# Tuning a nanobody against a bacterial DNA alkylation repair enzyme

The surface that this nanobody covered on its target, a bacterial DNA alkylation repair enzyme, was built mostly from helices. It offered a hydrophobic patch near the start of the chain, a lysine on the same helix, and a further helical stretch that mixed acidic, polar and nonpolar side chains. All structures and binding effects described here are computed estimates that experiments would have to confirm.

Target sequence: MGFFANSKHGLAKAFEWSKHENEFIKRAGFVIMAAYGFADKAAGNEVFEQFFPVIEREANDDRIYVKKAVNWTLRNVGKRNVDLKKRAIVVAKRILAINSKSAKWIAKNAINELEKPDVNILNYPRNIYKPALLRVNR

Starting nanobody: QVQLQESGGGLVQPGGSLRLSCAASGDISKFLTTGWYRQSPGKQRELVATIFSDGDTNHVYSVKGRFTISRENAKNAWYLQMNSLKPEDTGVYYCHALSYDLRASWGQGTQVTVSS

In silico complex, binder last:
Amino acid sequence: MGFFANSKHGLAKAFEWSKHENEFIKRAGFVIMAAYGFADKAAGNEVFEQFFPVIEREANDDRIYVKKAVNWTLRNVGKRNVDLKKRAIVVAKRILAINSKSAKWIAKNAINELEKPDVNILNYPRNIYKPALLRVNR
Amino acid sequence: QVQLQESGGGLVQPGGSLRLSCAASGDISKFLTTGWYRQSPGKQRELVATIFSDGDTNHVYSVKGRFTISRENAKNAWYLQMNSLKPEDTGVYYCHALSYDLRASWGQGTQVTVSS
């Protein structure tokens, strides 16, 4: 997992693997995307907006390791900053409408976390999404 | 350093069609993604459609079934066919390319106006 998250080609593999027939390869693709969502401190929102159609496409895959990784990717992207949180909730609400048990679980789980008042928002990239208290204390 | 230039924007009535083109100054087969973003008045720039390095495409929900992205590697160009246009599609459309090191290249933008 971690070795692909730090590679220049890791995201290309993640997109390729996200449509793979093999459950564990497909899981690995989404795990890499989730790791980028959590760990990348500099990339603009446009990079992570490209993840949403991929998440939505695969939300009806009911294999347990895939649905958990898809959900994790959606939640990690949504915790990056306030704008991506709003987008992730909209995507989750569309996923909720898919007639699939995995899609309903992915959506309900993501909405439950992202709508909490105390959700831990990372504010990446920090040159754009600095908390007001941090700017005052500088 | 790859330069991107959009063309094909304009004024069109609701229900009409436009075809946008993006011309790149270099080899586009080396990008992780190529795509289109748009910025509506008073809103932030948002994704419209993407072509991945393996040739697969994705479109955002609001344009599925109406817009089609395509690419011609030999011409270093990609396109957005926009059908069944709505006033909500009005905005500046930007072509976008993402390198493997997550460095973005942007065009200057082309205006699309959908108005009765």
């Amino acid at each position: 997992m971690g070795f692909f998250a730090n590679s220049k080609h890791g995201l290309a593999k993640a997109f390729e693997w996200s449509k793979h027939e093999n459950e564990f390869i497909k899981r690995a693709g989404f795990v890499i995307m989730a790791a980028y969502g959590f760990a990348d401190k500099a990339a603009g929102n446009e990079v992570f907006e490209q993840f949403f159609p991929v998440i939505e496409r695969e939300a009806n895959d009911d294999r347990i390791y895939v649905k958990k990784a898809v959900n994790w990717t959606l939640r990690n992207v949504g915790k990056r900053n306030v704008d991506l949180k709003k987008r992730a909730i909209v995507v989750a609400k569309r996923i909720l409408a898919i007639n699939s048990k995995s899609a309903k679980w992915i959506a309900k789980n993501a909405i439950n976390e992202l709508e909490k008042p105390d959700v831990n928002i990372l504010n990446y990239p920090r040159n754009i999404y600095k908390p007001a208290l941090l700017r005052v204390n500088r | 350093q790859v330069q991107l230039q959009e063309s094909g924007g304009g004024l069109v009535q609701p229900g009409g069609s436009l075809r946008l083109s993006c011309a790149a100054s270099g080899d586009i087969s080396k990008f992780l993604t190529t795509g289109w973003y748009r910025q509506s008045p008073g809103k932030q720039r948002e994704l419209v459609a993407t072509i991945f390095s393996d040739g697969d495409t994705n479109h955002v929900y609001s344009v599925k079934g109406r817009f089609t992205i395509s690419r011609e590697n030999a011409k270093n160009a990609w396109y957005l066919q926009m059908n069944s246009l709505k006033p909500e599609d009005t905005g500046v459309y930007y072509c976008h390319a993402l390198s493997y090191d997550l460095r973005a290249s942007w065009g200057q933008g082309t205006q699309v106006t959908v108005s009765s």

Residues are numbered sequentially along each chain, without an antibody numbering scheme. In the starting model, the binder's three variable loops (CDR1, CDR2 and CDR3) reached target residues including Leu11, Ala12, Phe15, Lys19 and Val47, while its framework lay against target Glu46, Glu49, Gln50 and Pro53. Each variant was made from the working design, meaning the best one so far, and compared with it.

Variant 1. Carrying Thr33Asp and Leu102Arg, the binder was predicted to attach far less firmly. Thr33 in CDR1 had touched and hydrogen-bonded to target Gln50, and Leu102 in CDR3 had rested against target Tyr36. With both replaced, no reliable bound arrangement emerged. Placing charges at these uncharged contacts may have been costly, but the share of each swap could not be separated.

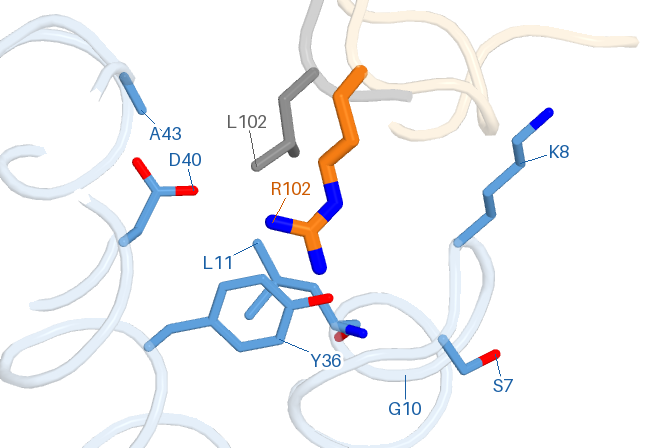
Leu102Arg, laid onto the earlier design's pose, with the old side chain in gray, the new one in orange and target residues including Leu11, Tyr36 and Asp40 in blue. Throughout, dashed lines are the polar contacts of just the one model drawn; the text counts only contacts that most of the models share.

Variant 2. Swapping in Leu32Pro left a much weaker binder, according to the prediction. Leu32 in CDR1 had nestled against target Leu11, Ala12 and Phe15, and the proline version could not be placed on the target with confidence. Proline has less reach than leucine and restricts the backbone, so it probably gave up hydrophobic contact, distorted the loop, or both.

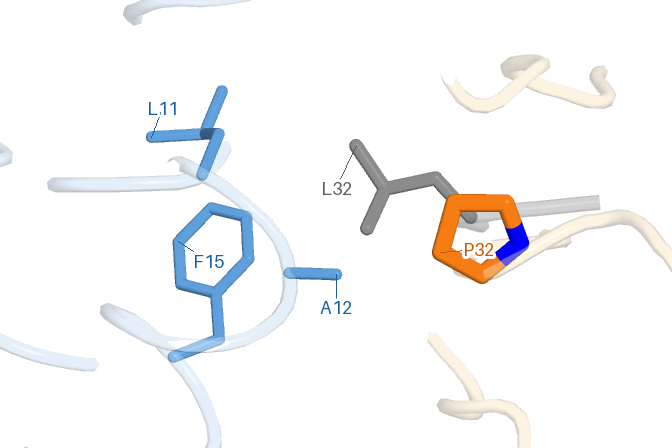
Leu32Pro beside target Leu11, Ala12 and Phe15.

Variant 3. With Phe52Leu and Leu98Phe installed, the binder was computed to be far inferior. Phe52 in CDR2 had met target Phe15, and Leu98 in CDR3 had met target Val47, but the variant had no trustworthy binding position. Both sites stayed hydrophobic, which suggested that size and shape mattered at one or both.

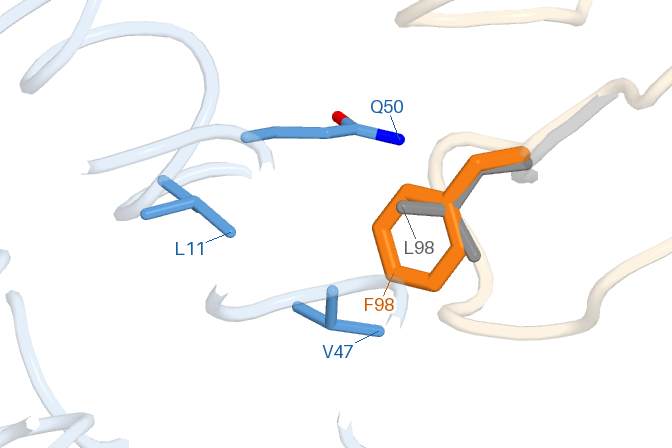
Leu98Phe, overlaid on the earlier design's pose, with target Leu11, Val47 and Gln50.

Variant 4. The modelled effect of Leu102Tyr on binding was detrimental. Where the CDR3 leucine had touched target Tyr36, tyrosine also hydrogen-bonded to it and reached target Leu11, Ala43 and Val47. Elsewhere, however, binder Tyr37 lost its packing and hydrogen bond with target Glu46, and the backbone of binder Leu47 lost its hydrogen bond to target Glu49. The larger ring may have gained local contacts by shifting the framework out of place.

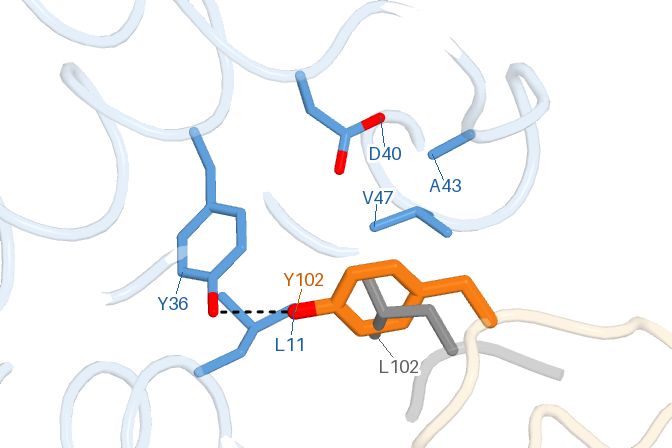
Leu102Tyr among target Leu11, Tyr36, Asp40, Ala43 and Val47.

Variant 5. Carrying Asp56Gln and Leu98Ser, the binder was expected to hold the target far less firmly. Asp56 in CDR2 had formed a salt bridge with target Lys19, and binder Leu98 had covered target Val47. The new complex was too uncertain to read contacts from. Glutamine lacks the negative charge and serine lacks the nonpolar bulk, so either swap could have been responsible.

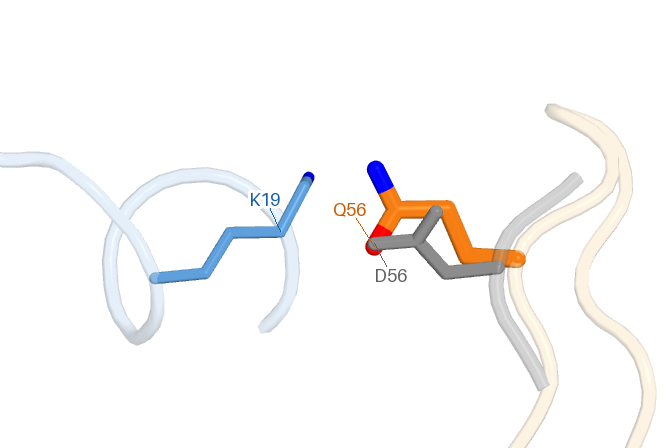
Asp56Gln next to target Lys19.

Variant 6. Swapping in Thr50Arg gave a far weaker predicted binder. This CDR2 threonine had only grazed target Gln50, yet with arginine there the binder found no convincing position. A small residue with little contact can still sit in a tight space, and the long, charged replacement may not have fitted.

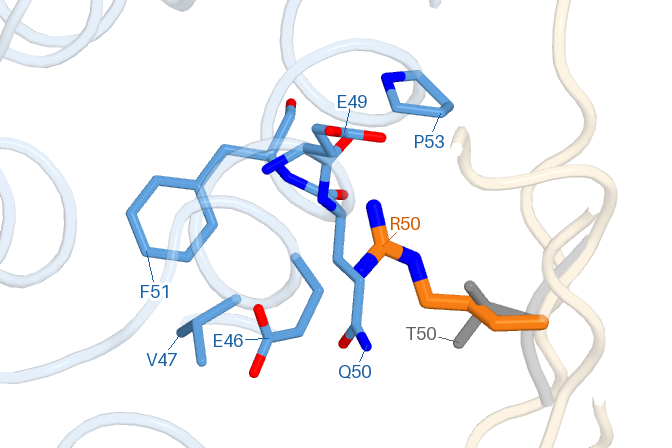
Thr50Arg, laid onto the earlier design's pose, near target Glu46, Glu49, Gln50 and Pro53.

Variant 7. With Tyr100Ser installed, the binder proved far inferior in the model. Tyr100 in CDR3 had lain against target His9 and Ala12, whereas serine made no lasting contact. Binder Leu102 also came away from target Tyr36, suggesting that the ring both covered the target and steadied its own loop. The starting sequence remained the working design.

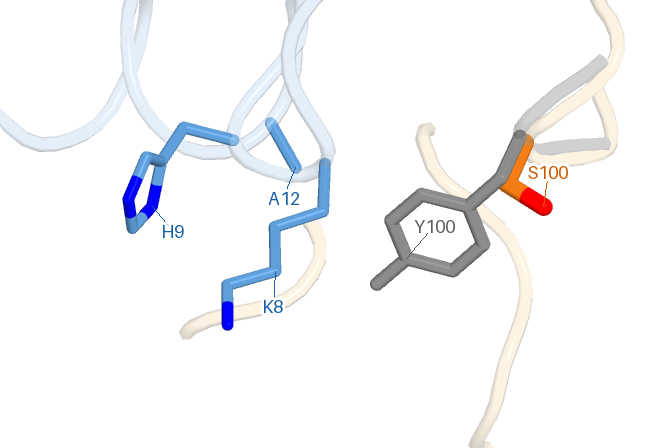
Tyr100Ser with target Lys8, His9 and Ala12.

Variant 8. The predicted effect of Lys30Arg and Ser53Asn on binding was favorable. Neither position, in CDR1 and CDR2 respectively, held a steady contact with the target before or after, although binder Leu102 gained packing against target Leu11. An indirect change in loop shape was possible, but the contacts gave no clear explanation and neither swap could be credited alone. Both entered the working design.

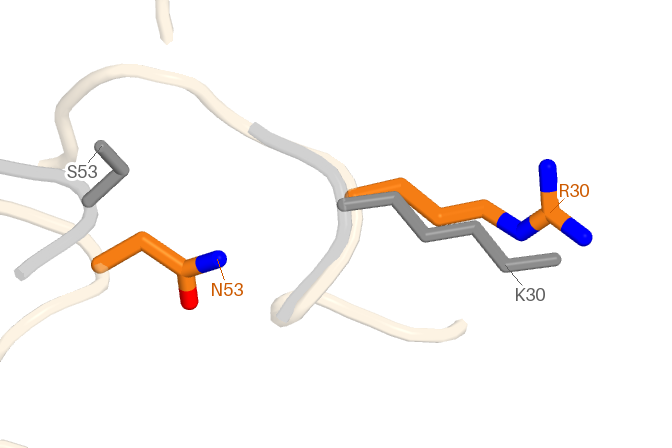
Ser53Asn and Lys30Arg, with no target residue close enough to be drawn.

Variant 9. Carrying Tyr100Asn, the binder was predicted to attach much less firmly. In the working design this CDR3 tyrosine had leaned on target Lys8 and Ala12, while asparagine merely brushed Lys8. As with serine, a small polar group apparently could not replace the broad face of an aromatic ring.

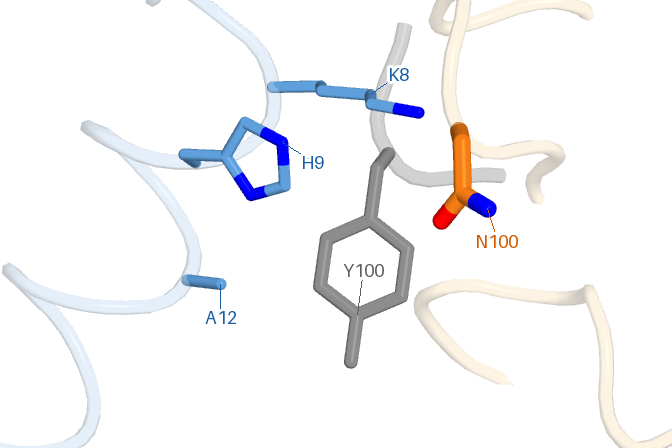
Tyr100Asn near target Lys8, His9 and Ala12.

Variant 10. Swapping in Ser99Asp produced a stronger binder in the calculation. Neither serine nor aspartate at this CDR3 position engaged the target steadily, and the contact between binder Leu102 and target Leu11 disappeared. The contacts did not explain the gain, though they implied that this particular touch on Leu11 was dispensable. Asp99 was carried forward.

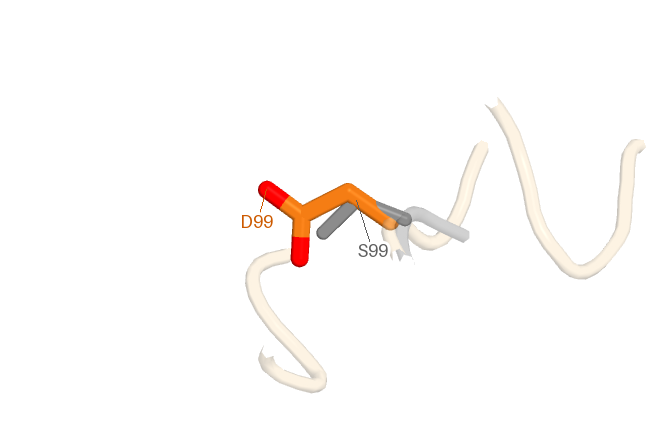
Ser99Asp, with no target residue near enough to appear.

Variant 11. With Phe52Trp installed, the binder was predicted to be far inferior. The CDR2 phenylalanine had sat against target Phe15, and the tryptophan version yielded no dependable complex. Aromatic character alone was evidently not enough, perhaps because the larger ring system overfilled the site.

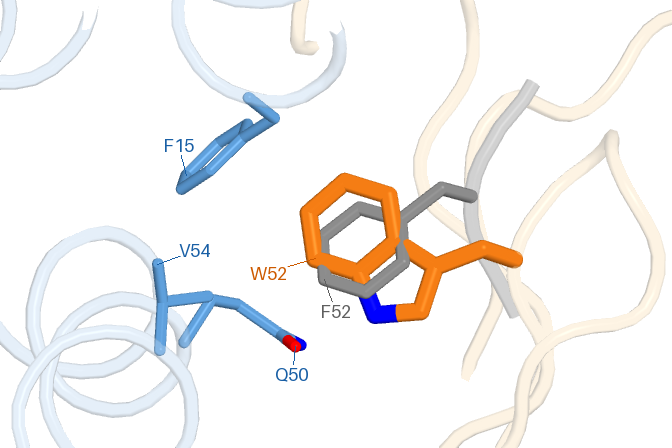
Phe52Trp beside target Phe15, Gln50 and Val54.

Variant 12. The computed effect of Asn53Met and Asp101Trp on binding was severely detrimental. Asn53 in CDR2 had just skimmed target Ala12, as Asp101 in CDR3 had target Lys8, and afterwards the binder's placement was uncertain. Larger hydrophobic groups may have suited these marginal positions poorly, but neither swap was tested alone.

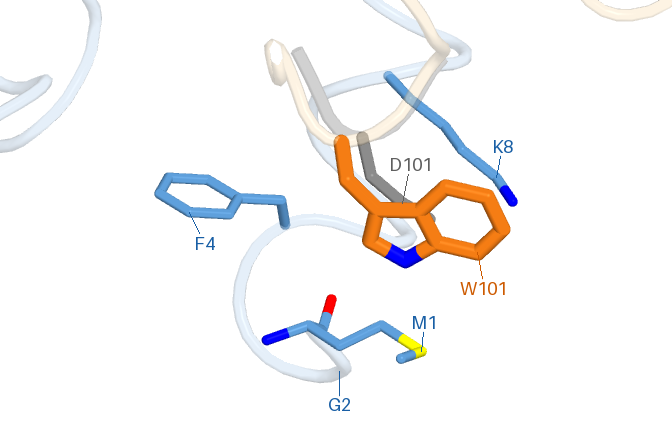
Asp101Trp with target Met1, Gly2, Phe4 and Lys8.

Variant 13. Carrying Ala104Ser, the binder was expected to attach more firmly. Ala104 in CDR3 had scarcely reached target Glu46, whereas serine formed a hydrogen bond with it. A hydroxyl is a good partner for an acidic side chain and adds little bulk, so it probably supplied the bond without crowding its neighbours. Ser104 joined the working design.

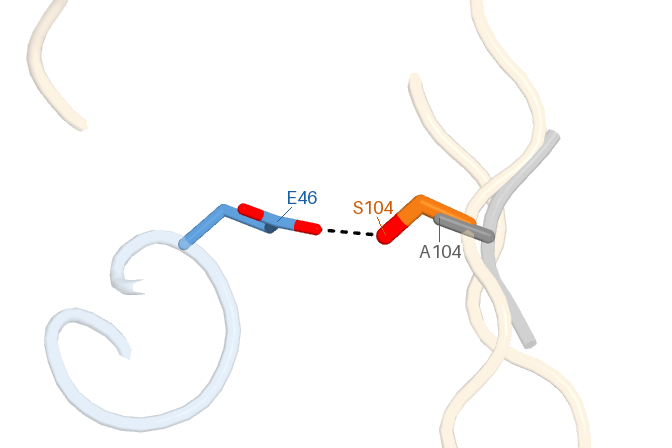
Ala104Ser next to target Glu46.

Variant 14. Swapping in Leu98Ser and Tyr100Asp left the binder far weaker in the prediction. These CDR3 residues had packed against the target, Leu98 on Val47 and Tyr100 on His9 and Ala12, and without them no credible bound structure emerged. Shrinking both to small polar groups likely removed much of the loop's grip, though this variant alone could not divide the blame.

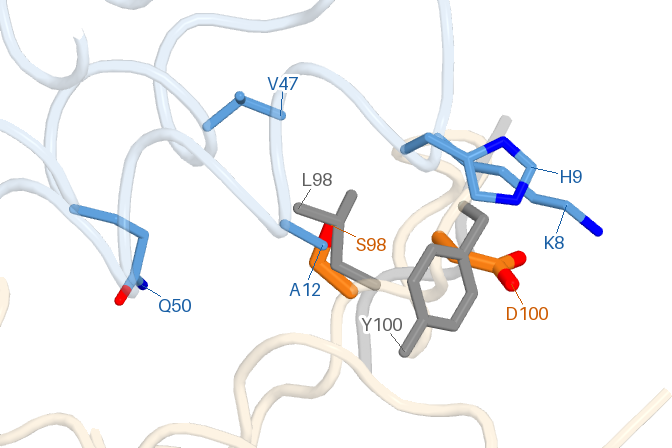
Tyr100Asp and Leu98Ser among target Lys8, His9, Ala12, Val47 and Gln50.

Variant 15. With only Tyr100Asp installed, the modelled binder again proved far inferior. Aspartate touched target Lys8 but gave up the tyrosine's contacts with target His9 and Ala12. This swap was therefore enough for a large loss by itself, and an opposite charge nearby did not appear to compensate for the missing ring.

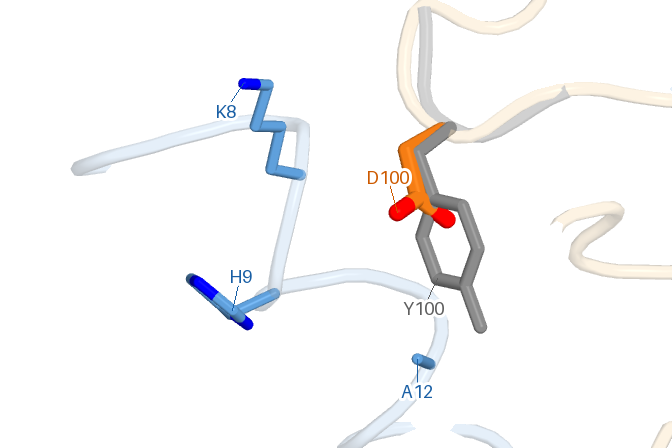
Tyr100Asp with target Lys8, His9 and Ala12.

Variant 16. The predicted effect of Leu98Tyr on binding was strongly detrimental. Tyrosine kept the CDR3 leucine's contact with target Val47 and added packing and a hydrogen bond with target Gln50. Binder Gln44 also gained packing against target Asp83, and binder Leu102 against target Val47. These additions did not explain the loss, although fitting a larger, more polar side chain here may have carried a cost.

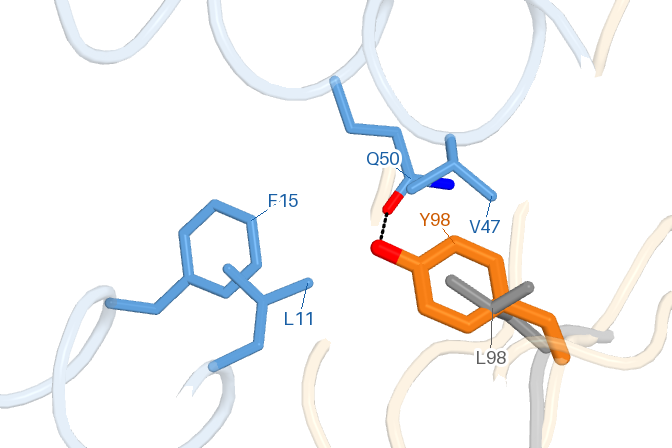
Leu98Tyr beside target Leu11, Phe15, Val47 and Gln50.

The best design overall was variant 13, which combined Lys30Arg, Ser53Asn, Ser99Asp and Ala104Ser. It was predicted to bind far better than the starting nanobody, and its interface was modelled with confidence.

Final nanobody: QVQLQESGGGLVQPGGSLRLSCAASGDISRFLTTGWYRQSPGKQRELVATIFNDGDTNHVYSVKGRFTISRENAKNAWYLQMNSLKPEDTGVYYCHALDYDLRSSWGQGTQVTVSS

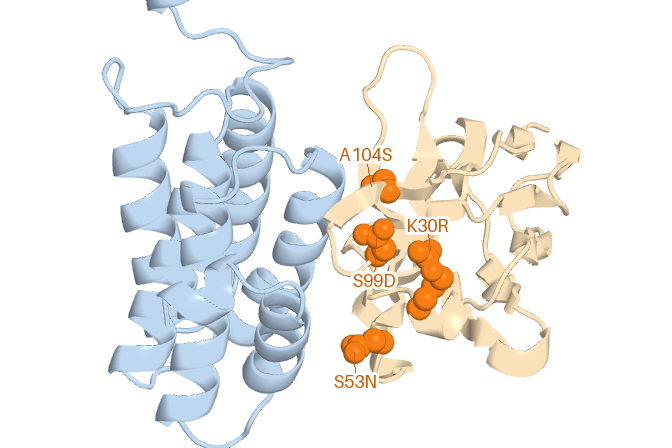
The whole final complex, with the target in pale blue, the binder in pale orange and the side chains that differ from the start as orange spheres.

Against this target, the predictions favored keeping the binder's hydrophobic contacts at their original size: Leu32 against target Leu11 and Ala12, Phe52 against Phe15, Leu98 against Val47, Tyr100 against His9 and Ala12, and Leu102 against Tyr36. Around them, the best model kept acidic binder residues, Asp54 and Asp56, at target Lys19, and hydrogen bonds from binder Thr33 and Tyr37 to target Gln50. The framework, which was never varied, also supplied Tyr37 and Trp106 at target Glu46, Leu47 across target Glu49, Gln50 and Pro53, and Gln44 at target Asp83 and Arg87.

The favored changes were modest and polar: a serine at binder position 104 to bond with target Glu46, along with Asp99 and the Arg30 and Asn53 pair, which made little or no direct contact. The predictions argued against proline at binder position 32, arginine at 50, larger rings at 52, 98 or 102, and small polar residues at 100. They also cautioned against judging a swap by its new contacts alone, since tyrosine at 98 or 102 touched more of the target and still lowered predicted binding.